# An antibody Fv against a nonstructural protein

The target, a nonstructural protein, whose residues carry no prefix: MKLYALHDRKACAFSSFHVERSDAQASRGFADAVRAKDSVFSKYPEDFELVSLCDVHAEYDDLPTHMAVGAMEFRVVLSASQVVSLDAAASGQLSLLKEA

The starting Fv, with heavy (H:) and light (L:) chains each numbered sequentially: VH: EVQLVQSGAEVKKPGSSVKVSCKASGYTFYYSLIHWVRQAPGQGLEWIGYIYPHDGTTKYAQKFQGRVTLTSDKSTSTAYMELSSLRSEDTAVYYCARDTEDTDSLGVWGQGTTVTVSS VL: DIQMTQSPSSLSASVGDRVTITCRASEHVLLFLSWYQQKPGKVPKLLIYNAFKLEEGVPSRFSGSGSGTDFTLTISSLQPEDVATYYCQHNFTPPYTFGQGTRLEIK

A model of the two together, with the target as the first chain:
């Protein structure tokens, strides 16, 4: 599992900390938030991104005394700009996905 | 080095069951999904399902629902696939593969286990 | 379930040619699509993940692109060792289905 957060690049802040099993699961929730009516994320798509912060494993057997946390590693998973661009491409406008 | 080593080839009769093992090494076994994929002779790749060894959660392709059982043993770092009610069309190479949470893709594959179902 | 349809089913090309293989998802998968190479008698090998990112050790002549439902694998200059069958797979939500494969041969 990994710890994800919303990164607001303009405010230089992290929020909406949550644990998901995979980038795809985390990205579904983020994409839904970008697509929501009157979403601030689609109004300012350059400002917002979904990030993965570290590996996280919760030990809850007999005594859940602490979480195992990997090294902190900032990684951008998906930006609000990418969601907007991918949705525009899927509607038949333009292919905006870059080659690596 | 991450490795997946599978059990040897099996020859089975129709109606029987097969259990293939996949021993993992080089990473923390129960933190990654183990997927199972098969390939019939001359055919493409077919996703069977996965297991999350951490909590035992499984997902199966609908085609295999009711015939496949995925299990794992954390103490031996081994995943298992059992396929029951075997038919000739189940003749295939069966692969295990590790899902990497960072990429959600199958970066490490076992060597494959040939299962032959013949009368 | 999300269905993955590859095109073409097979193709022949000459060394040095630009080769393009396409994959279409029946539903939007964002960027969660992988490409695999399987050489004859070998196990599959991951080439591209997240639609356009090269797996470590993969030659830079391989590239990927896509638009949430329509994805492309490109080989900029075909080499003899690229003879293989290529598969796409989505990694968006279970079941993680594969395309039917594209067989690539040298003419």
């Amino acid at each position: 599992m990994k710890l994800y957060a919303l990164h607001d690049r303009k405010a230089c802040a992290f929020s909406s900390f949550h644990v998901e099993r995979s980038d795809a699961q985390a990205s579904r929730g983020f994409a839904d938030a970008v697509r929501a009516k009157d979403s601030v994320f689609s109004k300012y798509p350059e400002d917002f991104e979904l990030v993965s912060l570290c590996d996280v494993h919760a030990e809850y057997d007999d005594l859940p005394t602490h979480m195992a946390v990997g090294a902190m590693e900032f990684r951008v998973v998906l930006s609000a700009s990418q969601v907007v661009s991918l949705d525009a491409a899927a509607s038949g406008q333009l292919s905006l996905l870059k080659e690596a | 080095e991450v490795q997946l080593v599978q059990s040897g080839a099996e020859v089975k009769k129709p109606g029987s069951s097969v259990k293939v093992s996949c021993k993992a090494s080089g990473y923390t076994f129960y933190y990654s999904l183990i997927h199972w994929v098969r390939q019939a002779p001359g055919q493409g790749l077919e996703w069977i399902g996965y297991i999350y060894p951490h909590d035992g959660t499984t997902k199966y392709a609908q085609k295999f629902q009711g015939r496949v059982t995925l299990t794992s043993d954390k103490s031996t770092s081994t995943a298992y696939m059992e396929l029951s009610s075997l038919r000739s069309e189940d003749t295939a190479v069966y692969y295990c593969a590790r899902d990497t949470e960072d990429t959600d893709s199958l970066g490490v594959w076992g060597q494959g286990t040939t299962v032959t179902v013949s009368s | 379930d999300i269905q993955m349809t590859q095109s073409p089913s097979s193709l022949s090309a000459s060394v040095g040619d630009r080769v393009t293989i396409t994959c279409r998802a029946s539903e939007h998968v964002l960027l969660f699509l992988s490409w695999y190479q399987q050489k004859p008698g070998k196990v599959p090998k991951l080439l591209i993940y997240n639609a356009f990112k090269l797996e470590e050790g993969v030659p830079s002549r391989f590239s990927g692109s896509g638009s949430g439902t329509d994805f492309t694998l490109t080989i900029s200059s075909l080499q003899p060792e690229d003879v293989a069958t290529y598969y796409c797979q989505h990694n968006f939500t279970p079941p993680y289905t594969f395309g039917q494969g594209t067989r690539l041969e040298i003419k």

No experiment lies behind the structures or binding outcomes here; all are predictions.

## The light-chain loops and CDR-H1

Trial 1 makes L:T93→D in CDR-L3, where the threonine only grazes R28. The mutant should bind much less avidly than the template, which for now remains the starting design. No reliable pose emerges. An acid beside an arginine looks reasonable, and the contacts do not explain the loss.

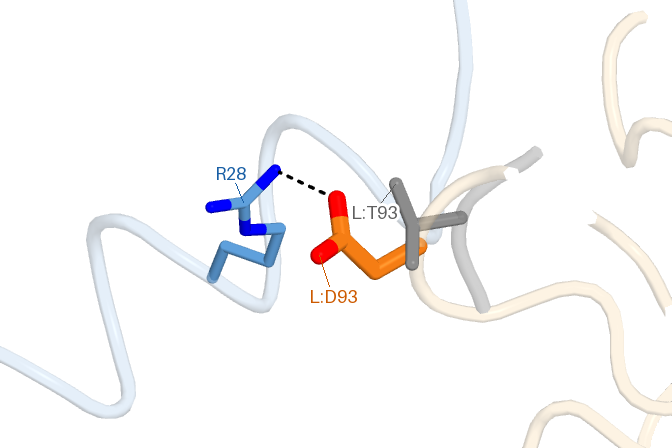
L:T93→D near R28, with the old side chain gray, the new one orange and target residues blue. Here and below, any dashes link polar atoms that lie close in one sampled model; the discussion ignores those that don't recur across predictions.

Trial 2 combines H:L33→V/L:L33→V. The heavy-chain leucine, in CDR-H1, rests against R21, while the light-chain one has no lasting target contact. With both applied, binding is presumably enhanced, and this becomes the template. H:V33 still meets R21, H:D102 gains contact with R21 and a main-chain hydrogen bond to D23, and L:L31 reaches L78. The smaller side chains may let the loops settle closer, though neither edit can be credited alone.

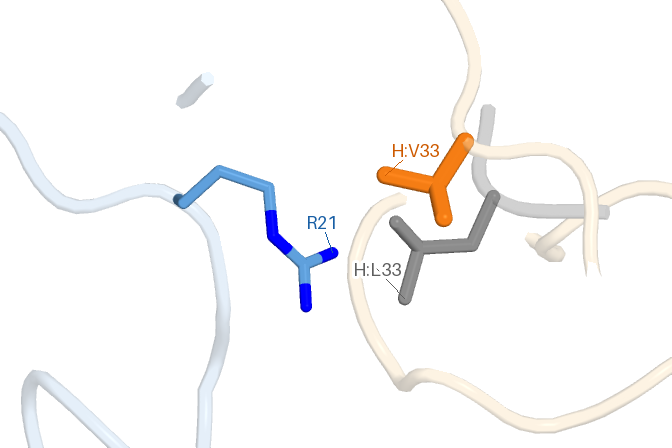
H:L33→V beside R21.

Trial 3 tries H:Y50→T/L:L31→Q/L:F92→W. H:Y50 brushes R21, L:L31 lies against L78, and L:F92 packs against R28 while hydrogen-bonding to it through the main chain. With these included, the binder is predicted to fall far short of the template, so they are dropped. There is no dependable pose from which to apportion blame.

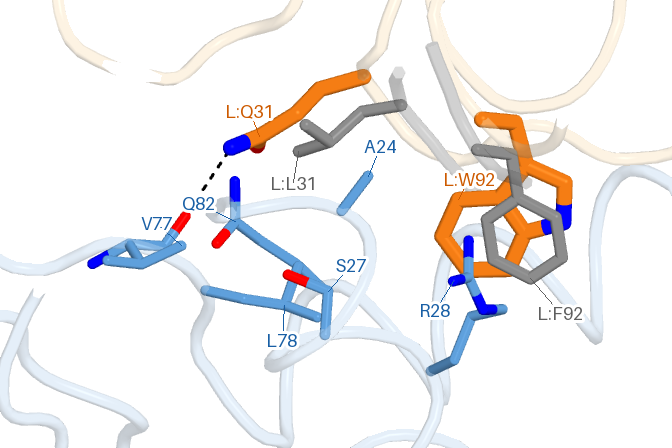
L:F92→W and L:L31→Q, with A24, S27, R28, V77, L78 and Q82.

Trial 4, L:F32→A, removes a CDR-L1 ring that covers D23, A24 and S27 on a target helix. The alanine form is predicted to perform far worse than the template and is discarded. Again the pose is uncertain, but a methyl group probably cannot fill the space the ring occupies.

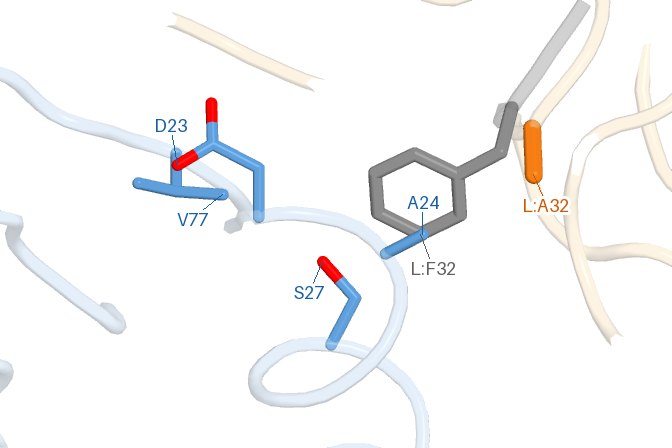
L:F32→A, with D23, A24, S27 and V77.

## CDR-H3 and CDR-L3

Trial 5 is H:D102→G. This CDR-H3 aspartate touches M1, K2 and R21 and hydrogen-bonds to the M1 backbone, and its own backbone bonds to that of D23. It also sits near the acidic D55. The mutant should bind more avidly than the template, and it takes over. Of those contacts, glycine keeps just the main-chain bond to D23. Elsewhere, H:Y50 now packs against and hydrogen-bonds to R21 and H:Y30 meets H57, while H:Y31 loses its bond to E59. Relief of charge repulsion, perhaps with a more pliable loop, seems to outweigh the lost packing.

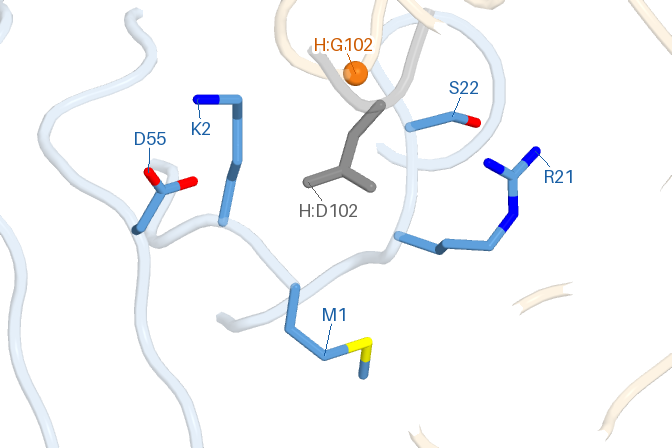
H:D102→G, with M1, K2, R21, S22 and D55.

Trial 6 alters three consecutive CDR-L3 residues, L:F92→W/L:T93→D/L:P94→D. L:F92 keeps its packing and main-chain bond with R28, L:T93 now hydrogen-bonds to R28 too, and L:P94 makes no steady contact. Binding is presumably enhanced, and all three edits enter the template.

L:W92 preserves both interactions, L:D93 only skims R28, and L:D94 stays clear of the target. Farther off, L:H28 gains A90 and the framework backbone at L:S67 and L:T69 bonds to Q93, while L:L30 slips off A31. The light chain may be seated a little differently. L:T93→D alone fared badly in trial 1, so its effect appears to depend on context.

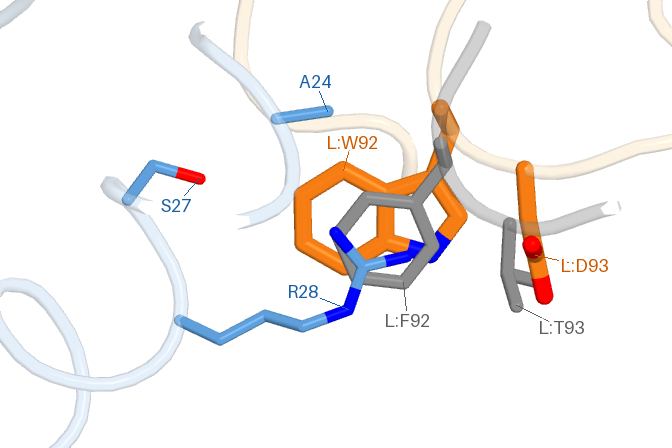
L:F92→W and L:T93→D, with A24, S27 and R28.

## The helices and the strand from R75 to L78

Trial 7 pairs H:V33→L with L:L30→F. The valine packs against R21, and the CDR-L1 leucine lightly touches S27, A31, R35, L78, L86 and D87. The pair is expected to underperform the template and is not kept. L:F30 does pack against A31, L78, V83 and L86, and L:D93 forms a salt bridge with R28, but H:Y52 loses its bond to the M1 backbone. Added bulk at either site may shift the fit.

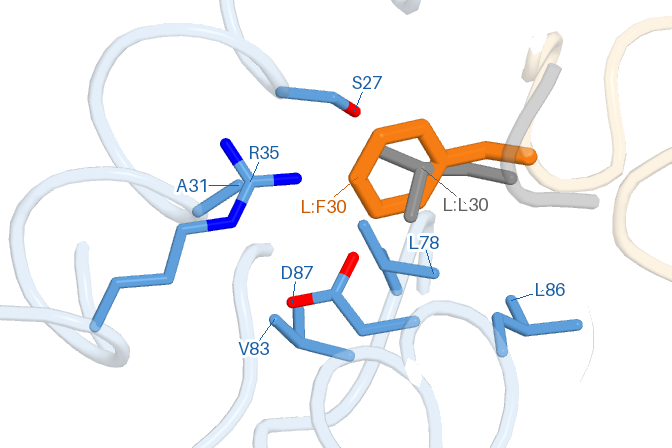
L:L30→F, with S27, A31, R35, L78, V83, L86 and D87.

Trial 8 makes H:T103→L, at a CDR-H3 threonine in slight contact with D23 and R75. This form is predicted to perform worse, so the template stands. The leucine presses against D23, and despite some gains elsewhere, the L:N50 bond to D23, the H:E101 main-chain bond to R75 and the L:F32 contact with V77 all go. A larger nonpolar group probably crowds an acid that prefers polar partners.

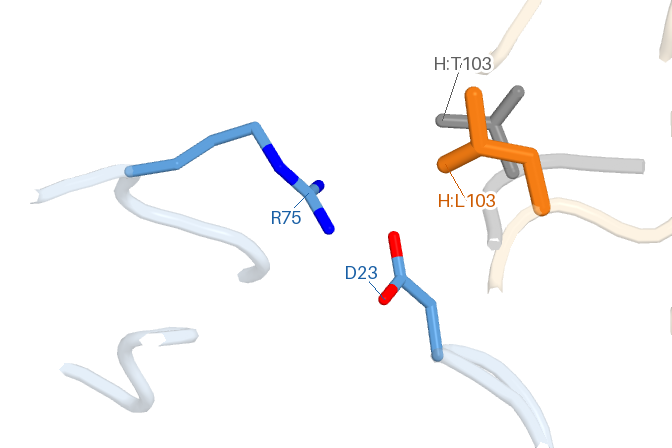
H:T103→L, with D23 and R75.

Trial 9 tests L:L31→Q alone, replacing the leucine that lies against L78. The mutant should bind much less avidly than the template and is set aside. Glutamine finds a hydrogen bond to the V77 backbone, but L:F32 leaves V77 and L:H28 loses both L86 and D87. One polar bond seems a poor exchange for leucine-to-leucine packing, and this edit may also have contributed to the loss in trial 3.

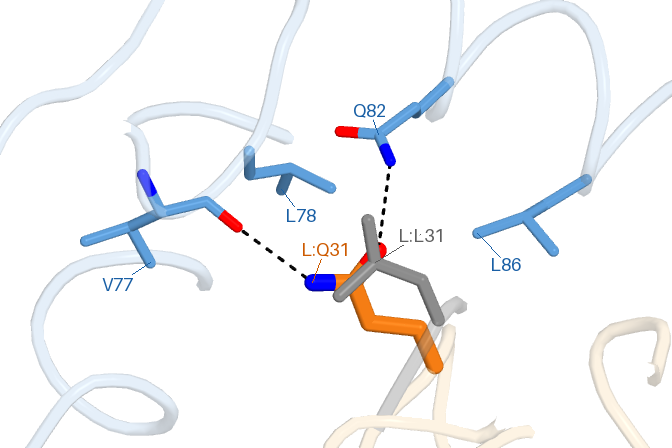
L:L31→Q, with V77, L78, Q82 and L86.

Trial 10 is H:V33→A/L:K53→N. The valine contacts R21, and the CDR-L2 lysine hydrogen-bonds to the V76 backbone. Binding is presumably sharply reduced, and the template is unchanged. Neither replacement holds a steady target contact, H:Y50 stops packing against R21, and the framework main-chain bonds to Q93 disappear. Both side chains may be too short, but their effects cannot be separated.

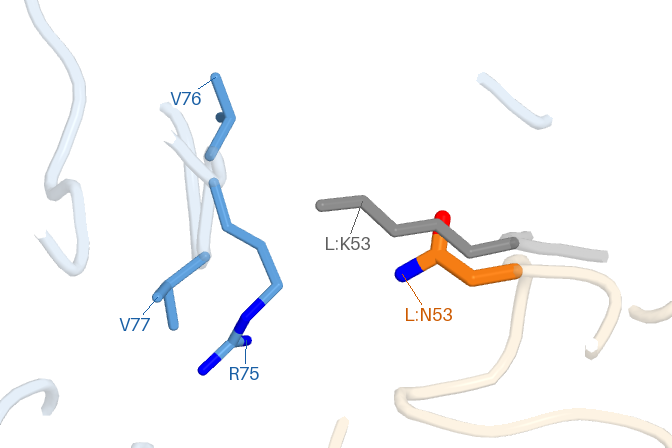
L:K53→N, with R75, V76 and V77.

## The surroundings of R21 and D23

Trial 11 brings H:Y50→Q/H:E101→A/L:N50→Y. H:Y50 packs against and bonds to R21, H:E101 makes a main-chain bond to R75 while lying near the like-charged E73, and L:N50 bonds to D23. With these included, the binder is expected to trail the template badly, and none is retained. H:A101 keeps the main-chain bond, and L:Y50 both bonds to and packs against D23. However, H:Q50 loses R21, and L:F32 and L:K53 let go of V77 and V76. Any benefit from removing the acid may be swamped by these losses.

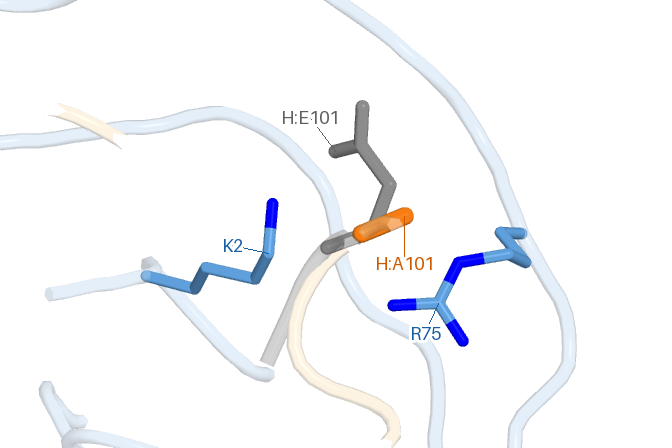
H:E101→A, with K2 and R75.

Trial 12 revisits the same two heavy-chain sites and adds a third, H:Y50→R/H:E101→M/H:D104→N. The tyrosine and H:D104 both hold R21, the latter by a salt bridge, while H:E101 bonds to R75. This form is predicted to perform far worse than the template and is rejected. H:M101 retains the main-chain bond, but H:R50 has no stable contact and H:N104 merely brushes S22. R21 also leaves H:V33, though it gains a salt bridge with H:D55. Adding a positive charge and removing a negative one plausibly makes this site unwelcoming to an arginine.

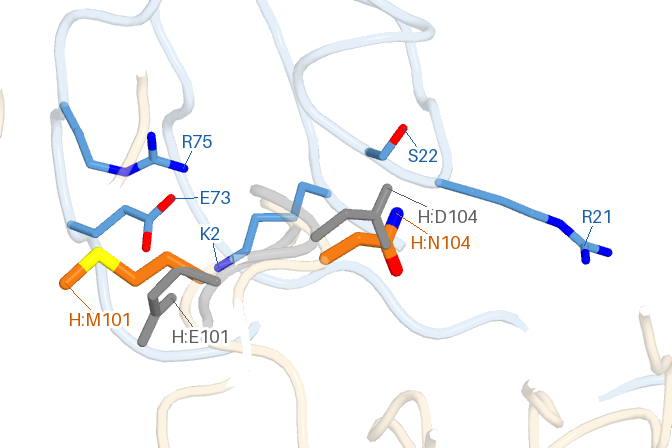
H:E101→M and H:D104→N, with K2, R21, S22, E73 and R75.

Trial 13 makes H:Y31→Q/L:F52→Q. The CDR-H1 tyrosine lies against D55 and H57, whereas the CDR-L2 phenylalanine just reaches Q82. The mutant should bind less avidly than the template, so both rings stay. H:Q31 only grazes M1, D55 and H57, and L:Q52 touches Q82 as lightly as before. Lost tyrosine packing is the likelier cause, although it is not tested separately.

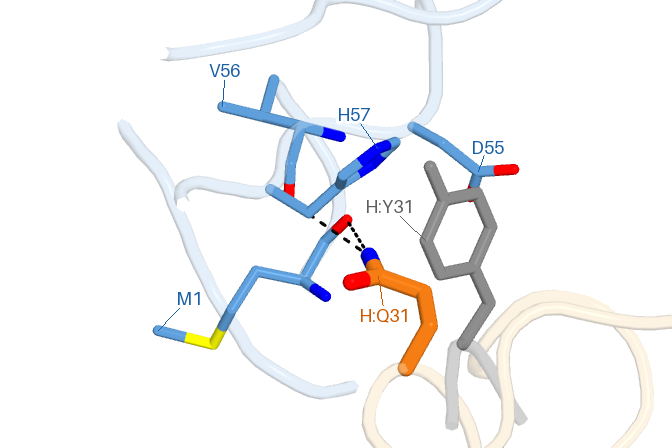
H:Y31→Q, with M1, D55, V56 and H57.

Trial 14, L:F32→L, returns to the ring that now spans D23, A24, S27 and V77. Binding is presumably greatly reduced, and the phenylalanine stays. Leucine packs against A24 alone, the L:N50 bond to D23 is lost, and so are the framework main-chain bonds to Q93. Taken with the alanine result, this suggests that the site needs a broad, flat ring as well as hydrophobicity.

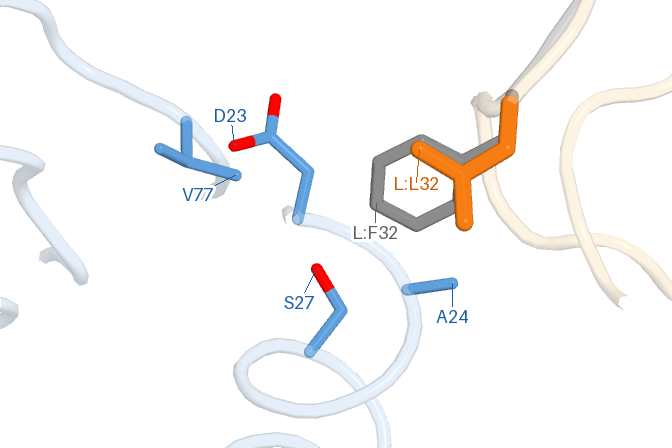
L:F32→L, with D23, A24, S27 and V77.

Trial 15 is H:V33→S, at the valine resting against R21. With serine there, the binder is expected to track the template closely, and the edit is not adopted. H:S33 hydrogen-bonds to R21, and H:H54 gains contact with E59. Arginine offers both an aliphatic stem and a polar tip, so a hydroxyl can apparently compensate for the lost packing.

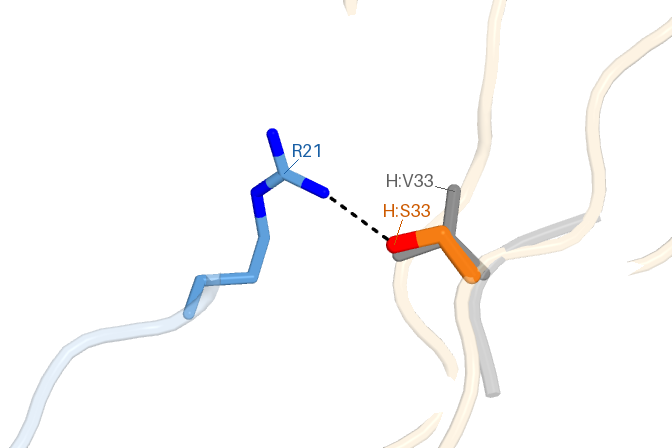
H:V33→S beside R21.

Trial 16 makes L:Y96→H, replacing a CDR-L3 tyrosine that hydrogen-bonds to R21. This form is predicted to perform on a par with the template, which is retained. Histidine hardly reaches R21, while L:D93 gains a salt bridge with R28. Either that compensates, or the tyrosine's bond matters little when R21 has so many other partners.

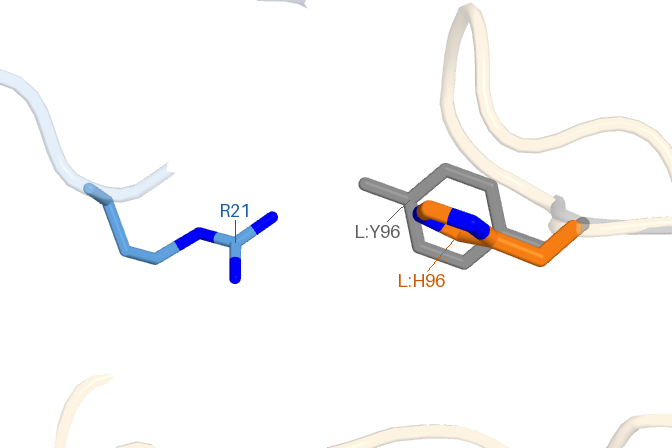
L:Y96→H beside R21.

## What the target asks of a binder

The best design is the template from trial 6, carrying H:L33→V/H:D102→G/L:L33→V/L:F92→W/L:T93→D/L:P94→D. Its modelled interface is confident, and it is predicted to bind far better than the starting Fv.

Its sequence is: VH: EVQLVQSGAEVKKPGSSVKVSCKASGYTFYYSVIHWVRQAPGQGLEWIGYIYPHDGTTKYAQKFQGRVTLTSDKSTSTAYMELSSLRSEDTAVYYCARDTEGTDSLGVWGQGTTVTVSS VL: DIQMTQSPSSLSASVGDRVTITCRASEHVLLFVSWYQQKPGKVPKLLIYNAFKLEEGVPSRFSGSGSGTDFTLTISSLQPEDVATYYCQHNWDDPYTFGQGTRLEIK

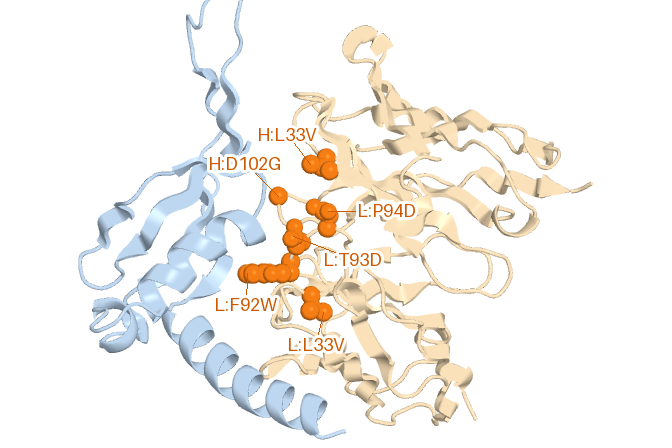
The final complex, with the target pale blue, the binder pale orange and side chains that differ from the start as orange spheres.

The predictions favor surrounding R21 with tyrosines at H:50 and H:52, an acid at H:104 and valine or serine at H:33, though the tyrosines and the acid are never tested singly. L:96 accepts tyrosine or histidine. In CDR-H3, they favor glycine over aspartate at H:102, near the target's D55, and threonine over leucine at H:103, beside D23.

On the light chain, the clearest preferences are phenylalanine at L:32, across the helix from D23 to S27, and leucine at L:31, against L78. Supporting contacts come from an aromatic at L:92 on R28, L:N50 bonding to D23, L:K53 reaching the V76 backbone and H:Y31 against H57. At the rim, L:H28 and the light-chain framework meet the target from L86 to L97.

The predictions argue against shrinking the L:32 ring, making L:31 polar, or stripping R21 of its aromatic and acidic partners. They also caution against valuing a new contact in isolation: the salt bridge from L:D93 to R28 appears in several variants predicted to bind worse, each of which gives up contacts elsewhere.